# Nanobody mutations against an Azospirillum toxin

The target is a type II toxin-antitoxin system RelE/ParE family toxin from Azospirillum.

Target sequence: MKQPRWTQPARNDFLGICEWIEQRNPGAAGIVGRKVLDAVERIGGTPRIGRTGRVPGTRELVVPGLPYIIVYLIDGDGTDDAVAILRIIHGAMRWPDE

Starting nanobody, numbered sequentially along the chain: EVQLLESGGGEVQPGGSLRLSCAASGFTLSRYTMSWYRQAPGKQREWVSYIDKFGDIDYAESVKGRFTISRDNAKNTLYLQMSSLRAEDTAVYYCAKTVHHDSDNGLKIHIYWGQGTLVTVKP

A model of the two together, with the target as the first chain:
Amino acid sequence: MKQPRWTQPARNDFLGICEWIEQRNPGAAGIVGRKVLDAVERIGGTPRIGRTGRVPGTRELVVPGLPYIIVYLIDGDGTDDAVAILRIIHGAMRWPDE
Amino acid sequence: EVQLLESGGGEVQPGGSLRLSCAASGFTLSRYTMSWYRQAPGKQREWVSYIDKFGDIDYAESVKGRFTISRDNAKNTLYLQMSSLRAEDTAVYYCAKTVHHDSDNGLKIHIYWGQGTLVTVKP
């Protein structure tokens, strides 16, 4: 299966983005949400599509046409390209500044 | 038991070169993201470079073009070739094995550190 696993922080990020947009531009949240989901699907099909990430061992893919970055991890030891979506961040955000 | 043993540090003149080695035991190095970090006196430890299990490589901007990370899977050894060394490169350099545990509560990271090897760039 090509379906990436979503961590709870990633789900929260996605829902927060969609909620923020819906409150300000009703109807646009669906379009943005679909673009994010399409990018996640592309990661599932081609896990190495994202660049090497800020955190060693992670990868990052910019959502086309949007200021959002999907942070993800490829899990497995060469026979199974399981993907975990870790965060969806705004490109200006200072992550993982903790 | 995971062990990381760095070697190759020493004193060098500005513009000089050094090659650091990190011999790994207790695991297969090529299955993990392996990193170099460094810590200058009085400073926080900072990331220098990594190579992931796919062989994809990244560098901190301050060392890009001067440092090259590599590995030798037959020897289970990580390398850092340092060139064009500068005074600000003076630090203890650490080999690191990074283990990621993703959970429903987010990313968990464990880092296994070596003992470090001192690099001193003298005027």

All structures and binding outcomes here come from computation, not measurement.

## Design 1: Tyr50Ile and Asp104His

The nanobody's Tyr50 rests against target Thr52 and Pro56 and hydrogen-bonds to the target's Gly53 backbone. Its Asp104 pairs backbones with target Gln8 and salt-bridges target Arg11. Where does this variant stand in predicted binding?

Result: Far behind the start, which remains the parent sequence. No reliable pose emerges, and either mutation could be responsible.

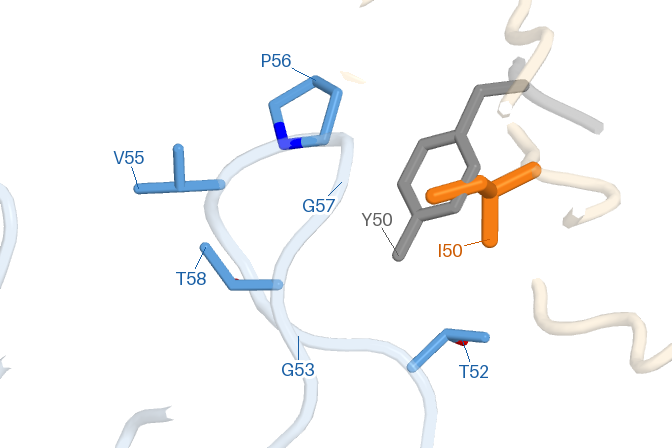
Tyr50Ile near target Thr52, Gly53 and Pro56, with the old side chain gray, the new orange and target residues blue. In every panel, a dashed line is a polar contact in that particular model; the discussion ignores those that don't recur across predictions.

## Design 2: Asp58Asn and Asn105Asp

The nanobody's Asp58 hydrogen-bonds to target Thr52, while its Asn105 grazes target Pro9. Would these mutations loosen its grip?

Result: No, the predicted grip tightens, and both carry forward. Asn58 nestles against target Thr52 and bonds to the target's Thr52 and Gly53 backbones, while nanobody Trp47 gains contact with target Pro56. Asp105 stays peripheral. An amide may suit this backbone because it can donate hydrogen bonds, though neither mutation is tested alone.

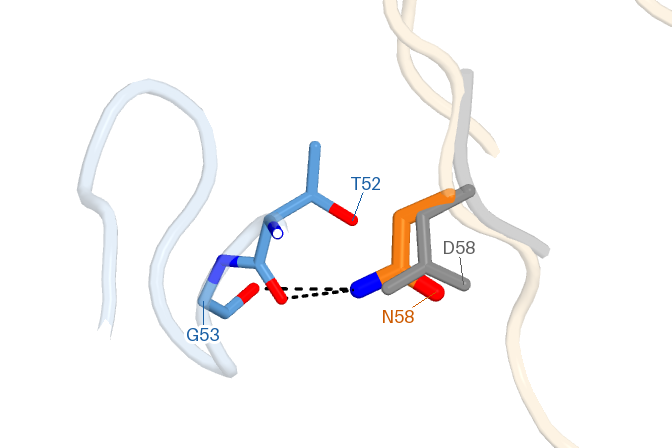
Asp58Asn beside target Thr52 and Gly53.

## Design 3: Tyr50Thr and Ile111Thr

Tyr50, in CDR2, touches target Thr52, Gly53 and Pro56; nanobody Ile111 has no lasting target contact. Does predicted binding go up, go down or stay flat?

Result: Down. Thr50 only brushes target Pro56, and nearby contacts rearrange; Thr111 remains uninvolved. Threonine is probably too short to replace the ring and its hydroxyl.

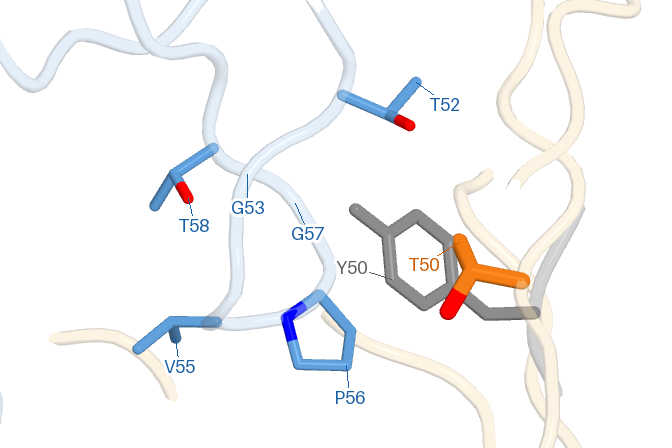
Tyr50Thr near target Thr52, Gly53 and Pro56.

## Design 4: Phe54Asp and Asp102Val

Phe54, in CDR2, lies against target Arg48 and Ile74. Asp102, in CDR3, salt-bridges target Arg5 and touches target Leu73, but sits near the target's negative Asp75. Are these mutations predicted to be beneficial?

Result: Yes, and both join the parent sequence. Asp54 salt-bridges target Arg48 and Arg59, while nanobody Asp56 loses its bridge to the former. Val102 fits against target Arg5, Ala84 and Leu86. Better charge pairing, less repulsion and nonpolar contact may all contribute.

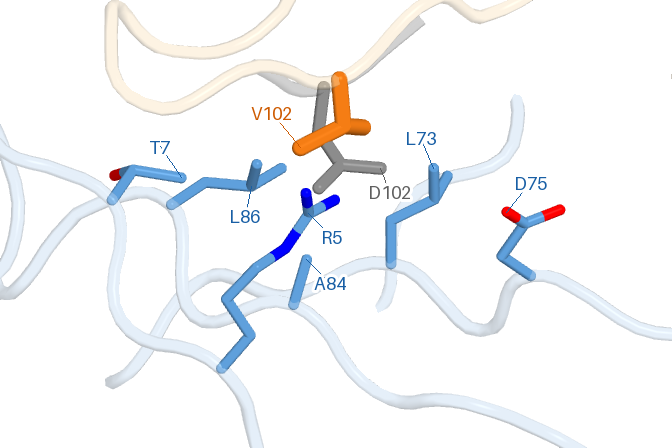
Asp102Val among target Arg5, Asp75, Ala84 and Leu86.

## Design 5: Asp56Tyr and His100Tyr

The nanobody's Asp56 salt-bridges target Arg59. Its His100 bonds to the target's Pro56 backbone and touches target Gly57 and Leu73. Is the target now held more firmly?

Result: No, far less firmly in the prediction, with no dependable pose. Lost polar contacts or crowding by either tyrosine could explain it.

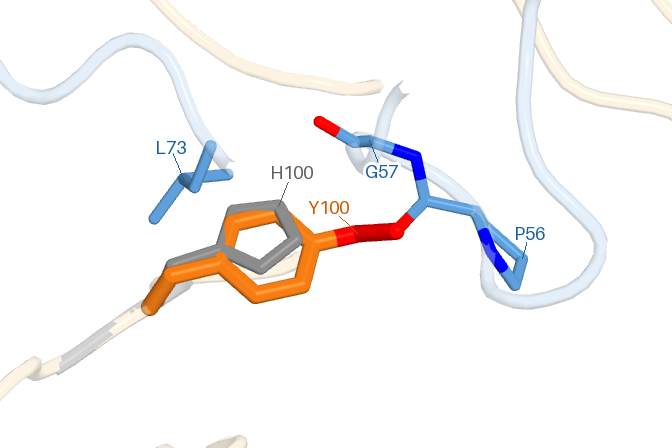
His100Tyr near target Pro56, Gly57 and Leu73.

## Design 6: Asp104Val and Leu107Tyr

In CDR3, Asp104 engages target Gln8 and Arg11, and the binder's Leu107 leans on target Leu86. Is binding expected to be better or worse than with the parent sequence?

Result: Far worse. Val104 keeps the backbone bond and Tyr107 still meets target Leu86, but the salt bridge disappears, as does nanobody Ile57's bond to target Thr52. Removing the charge opposite target Arg11 is a plausible cause.

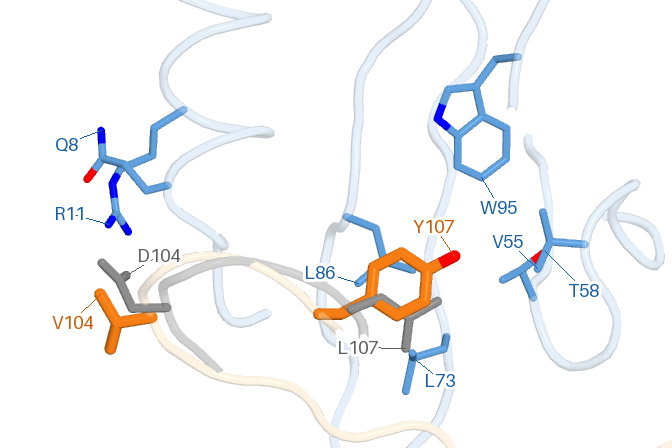
Asp104Val and Leu107Tyr with target Gln8, Arg11 and Leu86.

## Design 7: His100Ala and Val102Asp

The binder's His100 contacts target Pro56, Gly57 and Leu73; its Val102 contacts target Arg5, Ala84 and Leu86. Where does this variant stand against the parent sequence?

Result: Far behind in predicted binding, without a trustworthy pose. Alanine cannot make histidine's side-chain hydrogen bond, and aspartate may restore repulsion with target Asp75.

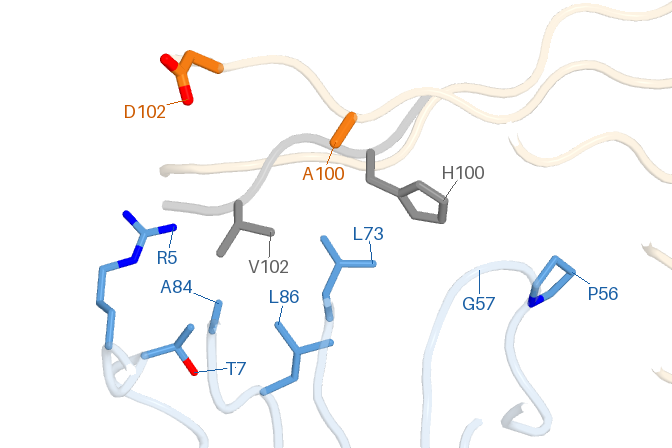
His100Ala and Val102Asp laid onto the parent's pose, near target Arg5, Pro56, Leu73 and Leu86.

## Design 8: Tyr50Val and Leu107Ile

The binder's Tyr50 spans target Thr52, Gly53 and Pro56, and its Leu107 touches target Leu86. Would this variant lose grip?

Result: Yes, the predicted grip loosens greatly, and the pose is uncertain. Valine probably lacks the reach and hydrogen bonding that tyrosine supplies, though isoleucine's different branching may also matter.

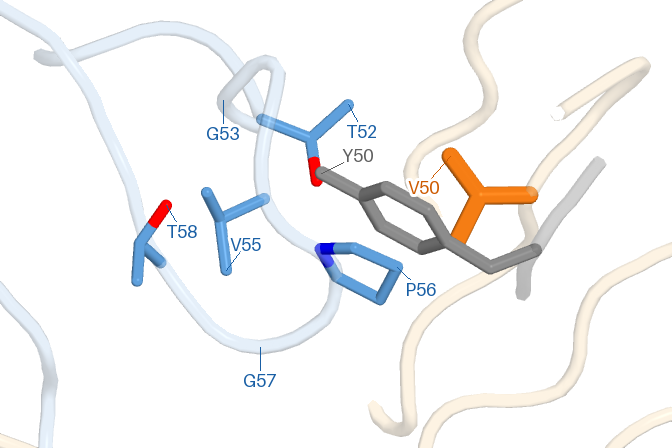
Tyr50Val near target Thr52, Gly53 and Pro56.

## Design 9: Asp104Thr and Gly106His

In CDR3, Asp104 holds target Gln8 and Arg11, while the binder's Gly106 skims target Thr7 and Pro9. Is computed binding up, down or flat?

Result: Sharply down, with no settled pose. Threonine cannot form the salt bridge, and replacing a flexible glycine may distort the loop.

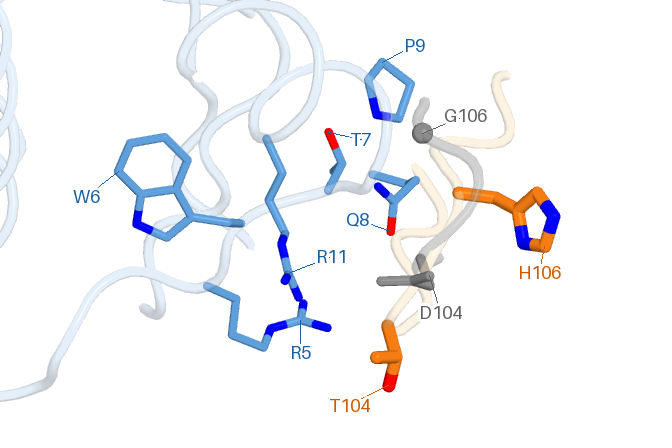
Asp104Thr and Gly106His near target Thr7, Gln8, Pro9 and Arg11.

## Design 10: Ser35Gly and Val102Ile

Ser35, in CDR1, lightly touches target Pro56; nanobody Val102 meets target Arg5, Ala84 and Leu86. Do these mutations benefit predicted binding?

Result: No, they are about neutral, and neither is kept. Gly35 makes no stable target contact, while Ile102 settles against target Leu73 and Ala84. This patch seems to accept either branched nonpolar residue.

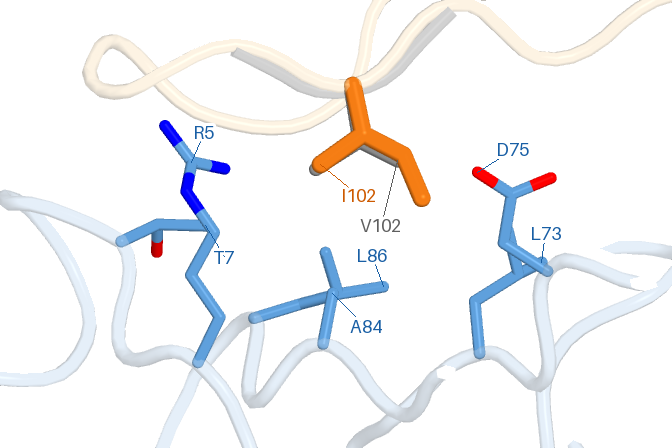
Val102Ile among target Arg5, Leu73, Ala84 and Leu86.

## Design 11: Ile57Thr and Thr98Gln

The backbone of nanobody Ile57 bonds to target Thr52, and nanobody Thr98 just reaches target Pro56. Do these mutations leave the target more firmly bound?

Result: Yes, the predicted hold is firmer, and both enter the parent sequence. Thr57 retains the backbone bond and Gln98 rests against target Pro56, although nanobody His100 loses contact with target Gly57. Glutamine's longer reach may help, but the two effects cannot be separated.

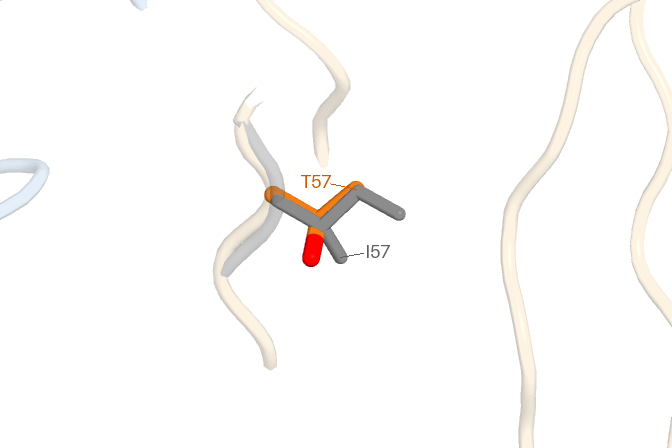
Ile57Thr, with no target residue close enough to draw.

## Design 12: Ser35Lys and Tyr50Trp

The binder's Ser35 grazes target Pro56. Its Tyr50 lies against target Thr52 and Pro56 and now bonds to the backbones of target Gly53 and Thr58. Would this variant bind better or worse?

Result: Far worse, the prediction says, and no reliable pose is found. Two larger side chains may overcrowd the space around target Pro56.

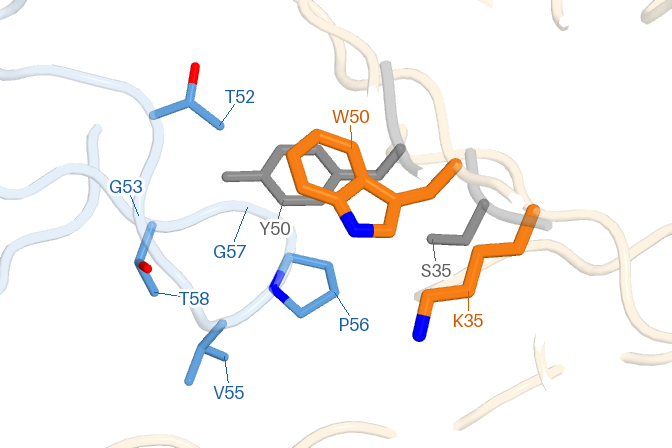
Ser35Lys and Tyr50Trp near target Thr52, Gly53, Pro56 and Thr58.

## Design 13: Lys53Ser and Asp104Thr

The binder's Lys53 bonds to the target's Gly76 backbone; its Asp104 engages target Gln8 and Arg11. Where does predicted binding stand?

Result: Behind the parent sequence. Ser53 has no persistent target contact, and Thr104 keeps only its backbone bond; either loss could matter. The steeper fall in design 9 suggests that Gly106His adds a penalty there, although the parent sequences differ.

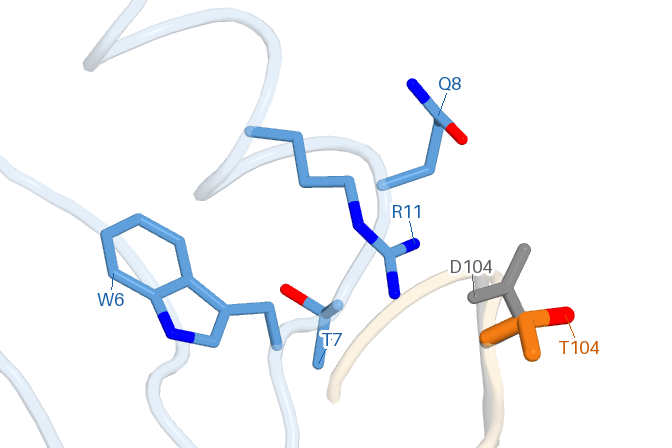
Asp104Thr beside target Gln8 and Arg11.

## Design 14: Tyr50Leu and Val102Leu

The binder's Tyr50 contacts target Thr52, Gly53, Pro56 and Thr58, while its Val102 now rests on target Leu86. Would the grip loosen?

Result: Yes, the modelled grip weakens greatly, leaving the pose unresolved. Leucine's lack of a ring and hydroxyl is a likely factor; the effect of Val102Leu alone is unknown.

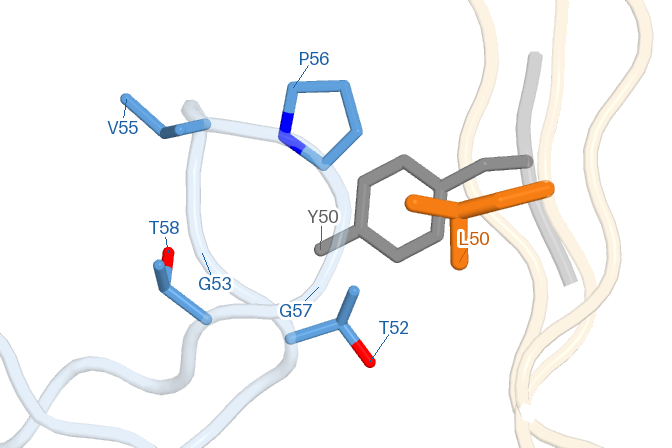
Tyr50Leu near target Thr52, Gly53, Pro56 and Thr58.

## Design 15: Tyr50Phe and Asp54Glu

In CDR2, Tyr50 bonds to the target's Gly53 and Thr58 backbones, and the binder's Asp54 bridges target Arg48 and Arg59. Is expected binding up, down or flat?

Result: Down. Phe50 still covers target Thr52 and Pro56 but loses the hydrogen bonds. Glu54 touches target Arg48 and Ile74 without salt bridges, though nanobody Asp56 regains its bridge to target Arg48. Both the hydroxyl and aspartate's shorter length may matter.

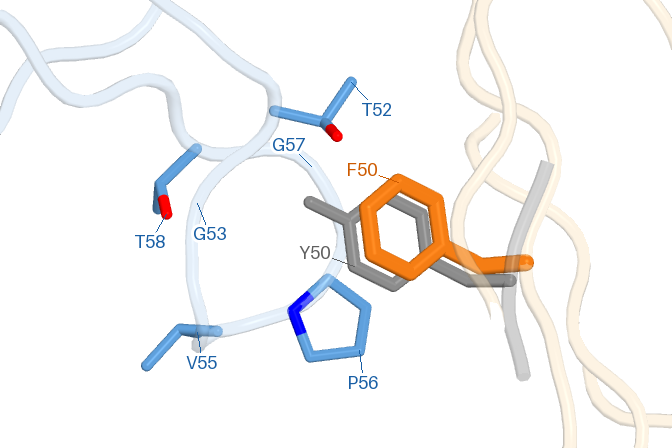
Tyr50Phe near target Thr52, Gly53, Pro56 and Thr58.

## Design 16: Asp54Trp and Leu107Tyr

The binder's Asp54 pairs with target Arg48 and Arg59, and its Leu107 meets target Leu86. Can these mutations be called beneficial?

Result: No, they are predicted to be detrimental. Trp54 lies against target Arg48 and Ile74, and Tyr107 keeps contact with target Leu86. Aromatic contact seems a poor substitute for Asp54's salt bridges, even with nanobody Asp56 again bridging target Arg48.

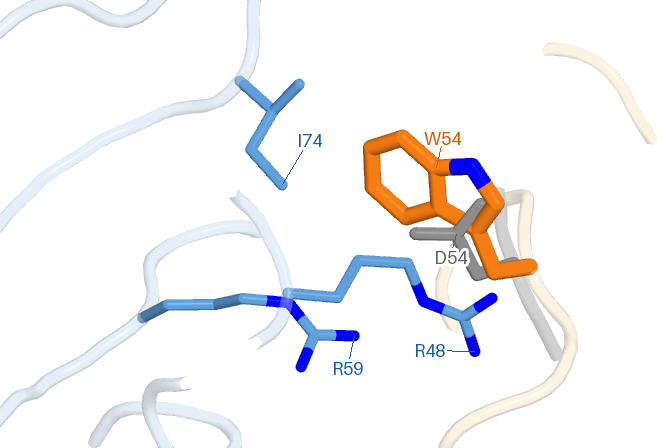
Asp54Trp beside target Arg48, Arg59 and Ile74.

## What does this target want from a binder?

Design 11 ranks best, with predicted binding far better than the start's. It carries Phe54Asp, Ile57Thr, Asp58Asn, Thr98Gln, Asp102Val and Asn105Asp.

Final sequence: EVQLLESGGGEVQPGGSLRLSCAASGFTLSRYTMSWYRQAPGKQREWVSYIDKDGDTNYAESVKGRFTISRDNAKNTLYLQMSSLRAEDTAVYYCAKQVHHVSDDGLKIHIYWGQGTLVTVKP

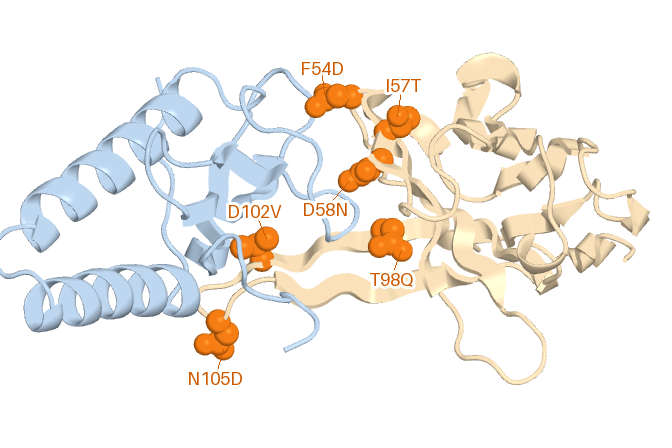
The final complex, target pale blue and nanobody pale orange, with side chains that differ from the start as orange spheres.

Along the target's Thr52 to Thr58 stretch, the predictions favor a binder with Tyr50, offering both ring and hydroxyl, supported by hydrogen-bonding Asn58 and His100 and close contact from Thr33 and Gln98. They favor aspartates at binder positions 52, 54 and 56 facing the target's Arg48 and Arg59 patch, and at 104 facing target Arg11. Near target Leu86, they favor nonpolar binder residues: valine or isoleucine at 102 and leucine at 107.

They discourage replacing the binder's Tyr50, Asp54, His100 or Asp104, enlarging its Gly106, or putting negative charge at 102, near target Asp75. Because the mutations come in pairs, each single-position preference remains an inference.